# Mutations in a nanobody designed against TsaE

The target is the bacterial tRNA threonylcarbamoyladenosine biosynthesis protein TsaE.

Target sequence: MGALESLNLHLRGADATRTLGERIAALLSPGDFVGLSGDLGAGKTTLVRSICEALGVPRERIASPTFAIVHPYEGGRLPVWHADLYRLGDEDELFETGFFELRESGGVLLVEWIERIPAAAPEEWLHVELRHVDEESREARIRGHGARGEALVRALRRPA

Starting nanobody, numbered sequentially along the chain: QVQLAESGGGLVQAGGSLRLSCAASGRTSSLAIMGWFRQAPGKERDFVAGILLKMGLTYYADSVKGRFTITRDNYKNTLYLQMDSLKPEDTAVYYCKGLLRLGGPGDFADVWGQGTLVTVSS

The predicted pose of the binder on its target:
């Protein structure tokens, strides 16, 4: 039985989160799932924005109104479904949103507050845990689940 | 228990338009996603466009954005693909696909139509 692949990064300076987002975006394929965890202000939304911009999603689309739980982002090289689970109570509420159908669409899911509903994650996914350190820095703990998730972590370990 | 039947294929000159139809019958309330795929001779079946039926959200392959539009007629259980500015590389057999809910989270199955041929001549 193999251990989870993991990578710990110290994100220092204004551009470090953007650079991580660019690296992740370069590796994404249809159907990939990126789950983000961490407290409010830890940088989850900033990382999602960076990934979407690196995929070529027009910036104006990323700032869509927030009444829906899931935001579709088109215009980049892959369809992106951005979900925020913060206000959901449980798996039954998530099911009613149509979330599990999104996992079958072939787009990329970027899911904030994944720890709120662990059942939202598939068998194969990338988990990015962000933690606030100070005003200039964050830590990212990145773990791969399943063969695809582990392959993503291995690719992220390698220098550009 | 769900059947999909495509129609509307044919021969068209480059720059022209066609509209494909996919009529769904049977237990259509179980459909979660409908979409279009295409297969050119000697190639793999490629995604073209899809719609998530519950959310009403549409999405497209990069190669057809701005030229193709997927729509749905709620009254007739029919999915449409409007294809404009057609190019010879759009020549393919076009397949309608449905994703069926089987009863629980993550429990889905595919259903496919028989396909309709689109030929775009230069």
């Amino acid at each position: 039985m193999g251990a989870l692949e993991s990578l710990n990064l110290h994100l220092r300076g204004a551009d470090a989160t953007r650079t991580l987002g660019e690296r992740i975006a370069a590796l994404l394929s249809p159907g990939d799932f990126v789950g983000l965890s961490g407290d409010l202000g830890a940088g989850k939304t900033t990382l999602v924005r960076s990934i979407c911009e690196a995929l070529g999603v027009p910036r104006e689309r990323i700032a869509s109104p927030t009444f829906a739980i899931v935001h579709p982002y088109e215009g980049g090289r892959l369809p992106v479904w951005h979900a925020d689970l913060y206000r959901l109570g449980d798996e039954d509420e998530l099911f009613e949103t149509g979330f599990f159908e999104l996992r079958e669409s072939g787009g990329v899911l970027l899911v904030e507050w994944i720890e709120r509903i662990p059942a939202a994650a598939p068998e194969e996914w990338l988990h990015v845990e962000l933690r606030h350190v100070d005003e200039e820095s964050r830590e990212a703990r990145i773990r791969g689940h399943g063969a695809r998730g582990e392959a993503l972590v291995r690719a992220l370990r390698r220098p550009a | 228990q769900v059947q999909l039947a495509e129609s509307g294929g044919g021969l068209v000159q480059a720059g022209g338009s066609l509209r494909l139809s996919c009529a769904a019958s049977g237990r259509t309330s179980s459909l979660a996603i409908m979409g279009w795929f295409r297969q050119a001779p000697g190639k793999e079946r490629d995604f073209v466009a899809g719609i998530l039926l519950k959310m009403g959200l549409t999405y497209y392959a990069d190669s057809v954005k701005g030229r193709f539009t997927i729509t749905r007629d709620n009254y007739k259980n029919t999915l449409y693909l409007q294809m404009d500015s057609l190019k010879p590389e759009d020549t393919a057999v076009y397949y309608c696909k449905g994703l069926l809910r089987l009863g629980g989270p993550g429990d889905f199955a595919d259903v496919w139509g028989q396909g309709t041929l689109v030929t775009v001549s230069s």

All structures and effects described here are computed predictions, and none has been measured experimentally.

## L57T

The L57T variant's predicted grip on the target is looser than before. In the starting design, Leu57 of the binder's CDR2 rests against Pro72 and Trp81 on the target's strands. Threonine is shorter and partly polar, so it probably covers these rings less well, although the variant yields no reliable pose to confirm this. Leucine stays.

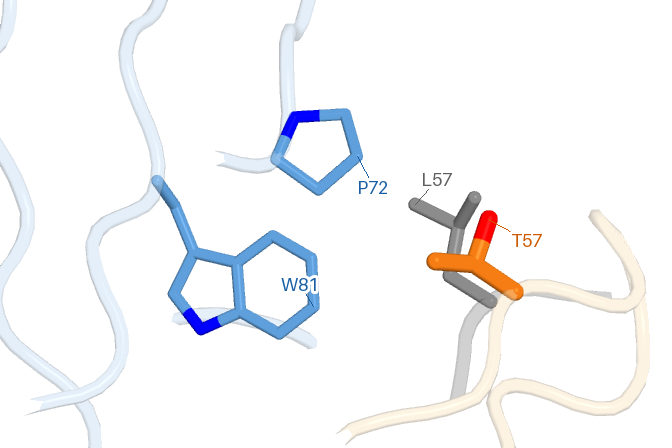
L57T beside target Pro72 and Trp81, with the old side chain gray, the new one orange and target residues blue. Here and below, any dashes link polar atoms that lie close in one sampled model; the text follows the consensus of the predictions, so the two can differ.

## L52E

In the presence of L52E, predicted binding is greatly diminished. Leu52, also in CDR2, lies against the target's Trp81, Glu101 and Leu102. The variant cannot be placed with confidence, but a carboxylate would plausibly be unwelcome between two hydrophobic side chains and near another acid.

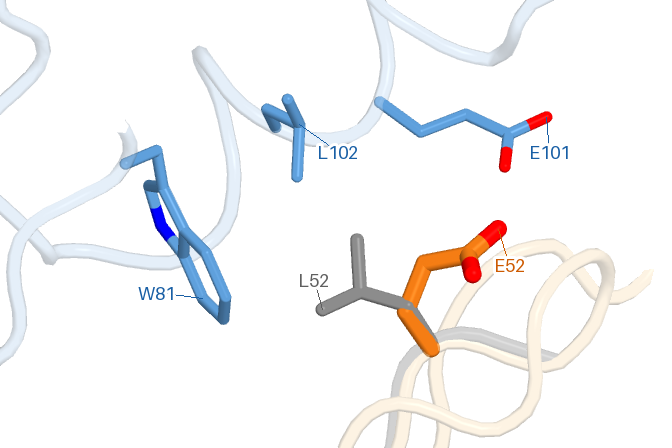
L52E laid onto the earlier design's pose, with target Trp81, Glu101 and Leu102.

## I33V

The binder bearing I33V is predicted to engage the target far less tightly than the running best does. Ile33 in CDR1 touches Ser105 on a target helix, and the valine complex is too uncertain to interpret. The missing methylene may spoil a close fit, but this single contact does not explain so large a loss.

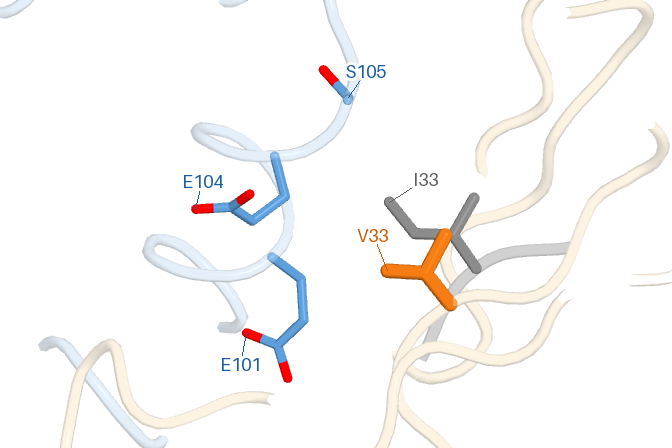
I33V with target Glu101, Glu104 and Ser105.

## L99Y

With L99Y, the computed affinity for the target falls sharply. Leu99 in CDR3 leans on the target's helical Glu104, whereas tyrosine gives no dependable binding geometry. Its longer, rigid side chain may not fit the space that leucine occupies.

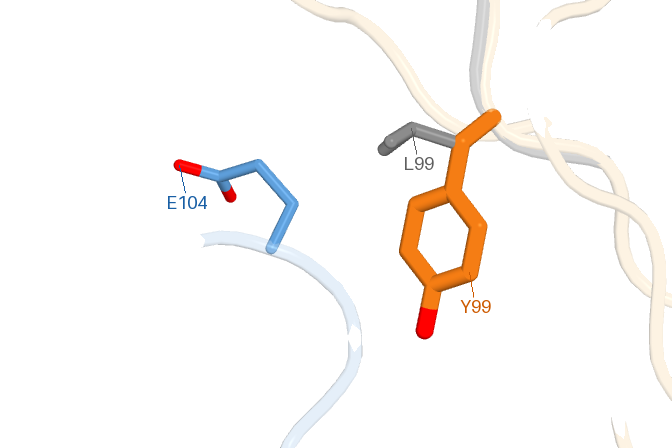
L99Y superimposed on the earlier design's pose, next to target Glu104.

## K54R

Once K54R is introduced, the modelled interaction strengthens. Lys54 in CDR2 forms a salt bridge with the target's Glu96 and a hydrogen bond to that residue's backbone. Arginine keeps the hydrogen bond, packs against target Gly98 and makes its salt bridge with Glu101 instead. Its greater reach and broad guanidinium group probably let it tie together more of this acidic surface. K54R is carried forward in the new running best.

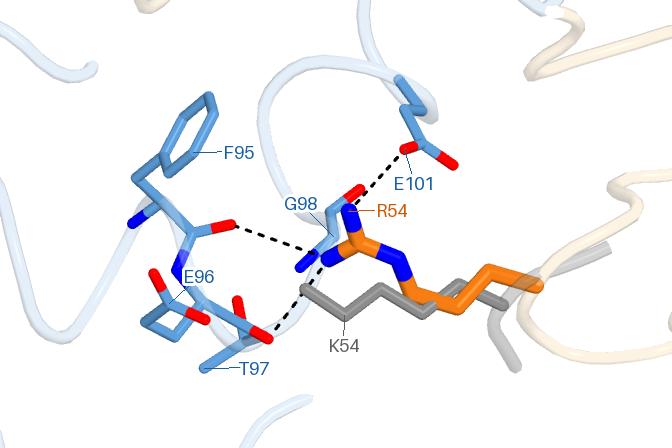
K54R with target Phe95, Glu96, Thr97, Gly98 and Glu101.

## L52A

The L52A variant is expected to bind much more loosely than the running best, in which Leu52 contacts the target's Trp81 and Leu102. No trustworthy pose emerges for alanine, whose methyl group would probably leave a gap between them. Together with L52E, this suggests that the position needs both bulk and nonpolar character.

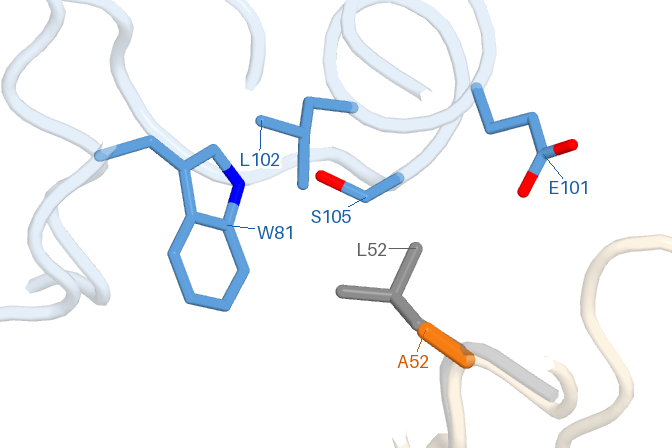
L52A laid onto the earlier design's pose, with target Trp81, Glu101, Leu102 and Ser105.

## Y59L

The Y59L variant's modelled grip is far looser than before. Tyr59 in CDR2 packs against the target's Pro79, Trp81 and Ser105 and hydrogen-bonds to the Ser105 backbone. The variant's placement is uncertain, but leucine has neither the flat ring nor the hydroxyl, and either omission could matter.

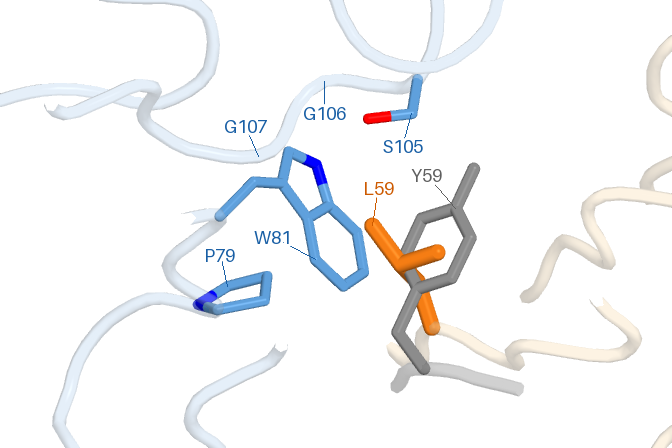
Y59L with target Pro79, Trp81, Ser105, Gly106 and Gly107.

## R54N

In the presence of R54N, computed binding is markedly diminished, and the complex has no well-defined arrangement. Short, neutral asparagine cannot reproduce the salt bridge from Arg54 to target Glu101, and may not reach the target's Glu96 backbone or Gly98. Since lysine and arginine each form a salt bridge here, length and positive charge both seem useful.

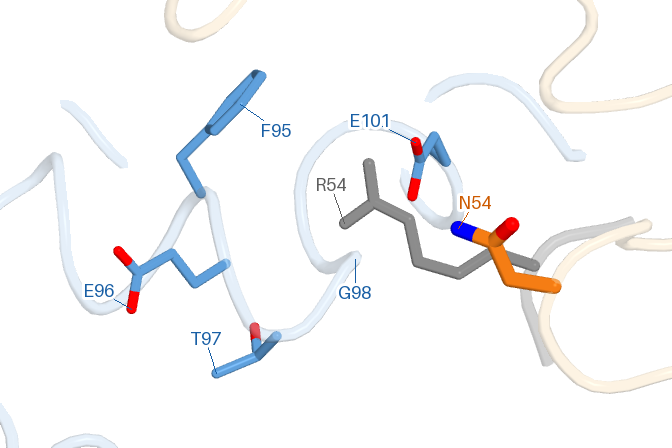
R54N with target Phe95, Glu96, Thr97, Gly98 and Glu101.

## L57F

The binder bearing L57F is predicted to engage the target more tightly than the running best does. In that design, Leu57 touches only the target's Pro72, while phenylalanine reaches both Pro72 and Trp81. A broad aromatic face probably suits these two rings, consistent with the poorer result for small, polar threonine. L57F joins K54R in the running best.

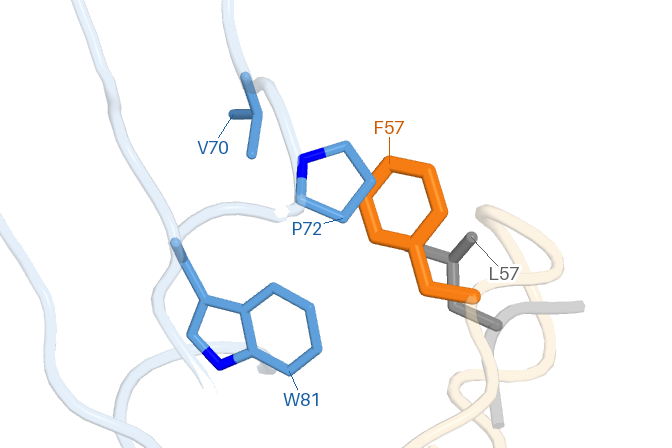
L57F with target Val70, Pro72 and Trp81.

## A32L

With A32L, predicted affinity drops steeply. Ala32 in CDR1 sits against target Glu101, which also pairs with the binder's Arg54 and Arg101. Leucine might crowd this charged cluster, though the variant offers no credible pose in which to check.

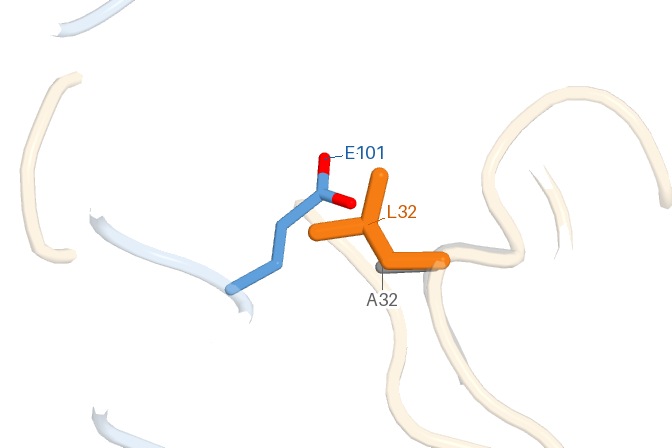
A32L overlaid on the earlier design's pose, beside target Glu101.

## M55L

Once M55L is introduced, the modelled interaction persists at about the same strength. Met55 in CDR2 contacts the target's Gly98 and Leu102, and leucine retains only Leu102. A similarly sized hydrophobic side chain therefore seems sufficient, and this contact with Gly98 may contribute little. The running best keeps methionine.

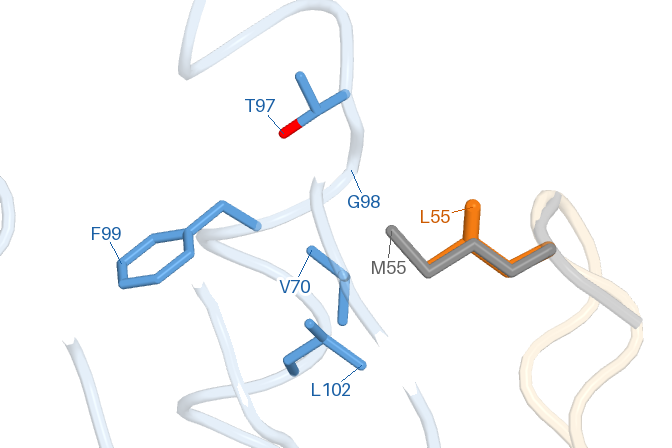
M55L with target Val70, Thr97, Gly98, Phe99 and Leu102.

## I33Y

The I33Y variant is expected to bind far more loosely than the running best, where Ile33 now meets both Glu104 and Ser105 of the target. Tyrosine leaves the binding mode unresolved, and its ring may be too large for the space beside this helix. Given the valine result, the site appears sensitive to size in both directions.

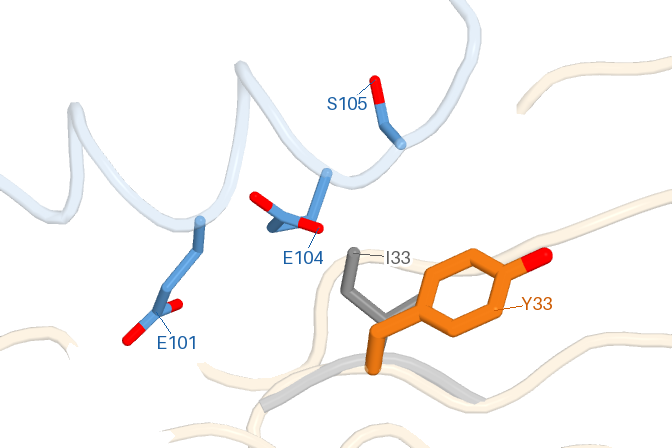
I33Y laid onto the earlier design's pose, with target Glu101, Glu104 and Ser105.

## F108V

The F108V variant's computed grip is much looser than before. Phe108 in CDR3 spans the target's helical Phe100, Glu101 and Glu104. No reliable complex is obtained with valine, which is probably too small to cover the phenyl ring and the aliphatic parts of the two glutamates.

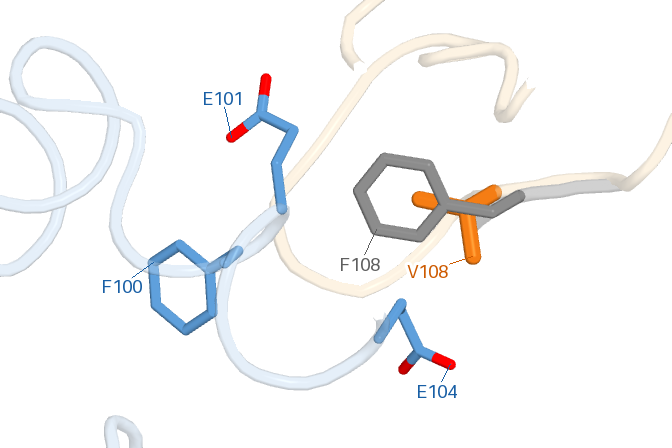
F108V with target Phe100, Glu101 and Glu104.

## L52K

In the presence of L52K, predicted binding is severely diminished. Leu52 contacts target Trp81, Glu101 and Leu102, while the lysine variant cannot be positioned with any certainty. Lysine could in principle pair with Glu101, but the losses with both charges and with alanine suggest that nonpolar packing matters more here.

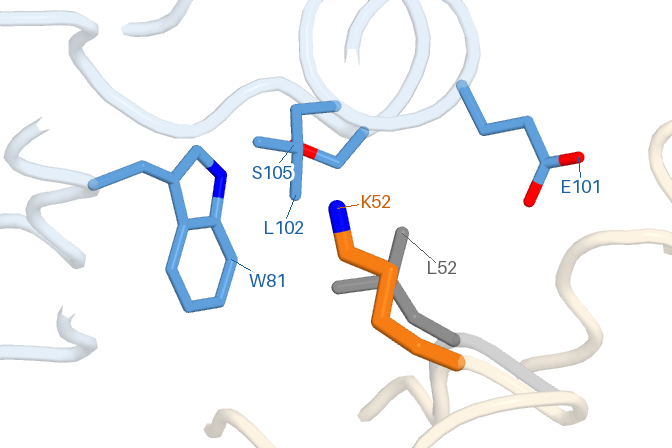
L52K superimposed on the earlier design's pose, with target Trp81, Glu101, Leu102 and Ser105.

## Y59V

The binder bearing Y59V is predicted to engage the target far less tightly than the running best does. Valine still touches target Pro79 and Trp81, but loses tyrosine's packing and backbone hydrogen bond at Ser105. Elsewhere, binder Leu52 loses target Trp81, while binder Phe57 and Pro105 gain contacts with target Leu102 and Glu91, respectively. These gains apparently do not compensate. As with Y59L, the result suggests that an aliphatic side chain cannot replace tyrosine, though neither variant separates the ring's contribution from the hydroxyl's.

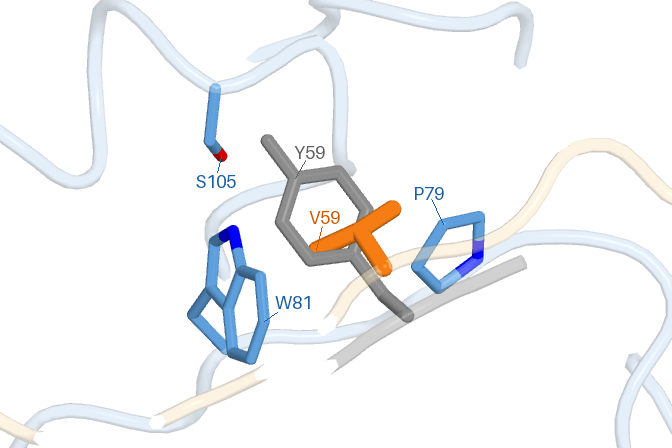
Y59V with target Pro79, Trp81 and Ser105.

## I33R

With I33R, modelled affinity falls substantially. Arginine might seem a good partner for target Glu104, which Ile33 touches along with Ser105, but no convincing pose results. Alongside valine and tyrosine, this points to a need for isoleucine's particular shape rather than for added length or charge.

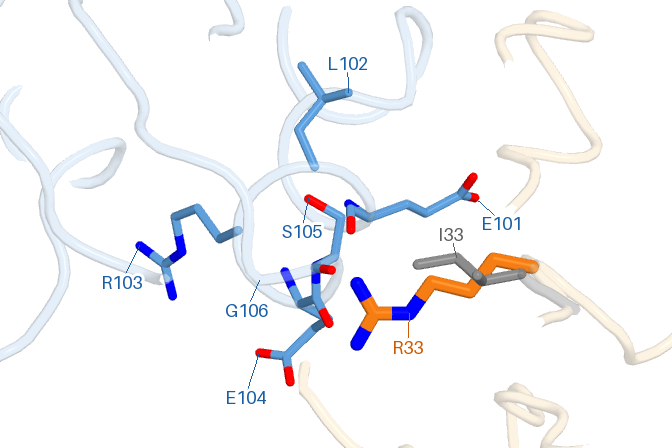
I33R laid onto the earlier design's pose, with target residues Glu101 through Gly106.

## The resulting design

The best design overall carries K54R and L57F. It is predicted to bind far more tightly than the starting nanobody, and its interface is modelled with moderate confidence.

Final sequence: QVQLAESGGGLVQAGGSLRLSCAASGRTSSLAIMGWFRQAPGKERDFVAGILLRMGFTYYADSVKGRFTITRDNYKNTLYLQMDSLKPEDTAVYYCKGLLRLGGPGDFADVWGQGTLVTVSS

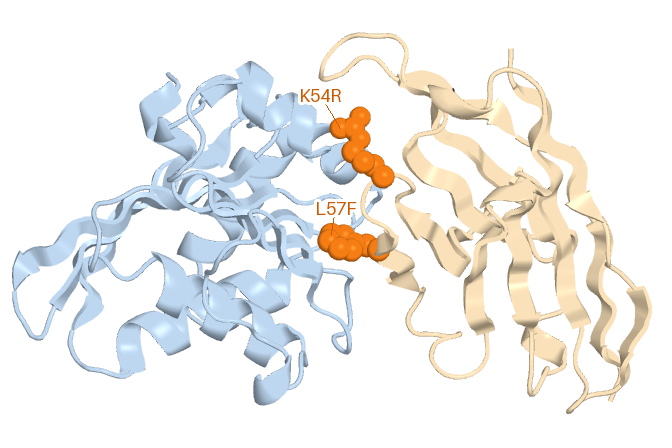
The whole final complex, with the target pale blue, the binder pale orange and the side chains that differ from the start as orange spheres.

## What TsaE wants from a binder

The predictions favor close nonpolar and aromatic packing around the target's Pro72, Pro79, Trp81 and Leu102. On the binder, this means leucine at 52, phenylalanine at 57, methionine or leucine at 55, and tyrosine at 59, which also hydrogen-bonds to the target's Ser105 backbone. At 54 they favor a long cation, with arginine best among those tried, linking the target's Glu96 backbone to Glu101.

Along the target helix from Phe100 to Ser105, the preferred binder residues are a small Ala32, a branched Ile33 and Leu99, and an aromatic Phe108. Binder Lys65, Arg101 and Pro105 also contact the target, but their importance is untested.

The changes to avoid, by these predictions, are charge at 52, smaller side chains at 33, 52, 54, 57, 59 or 108, and added bulk at 32, 33 or 99. A nearby target glutamate is not reason enough to add a positive charge, which is favored at 54 but disfavored at 33 and 52.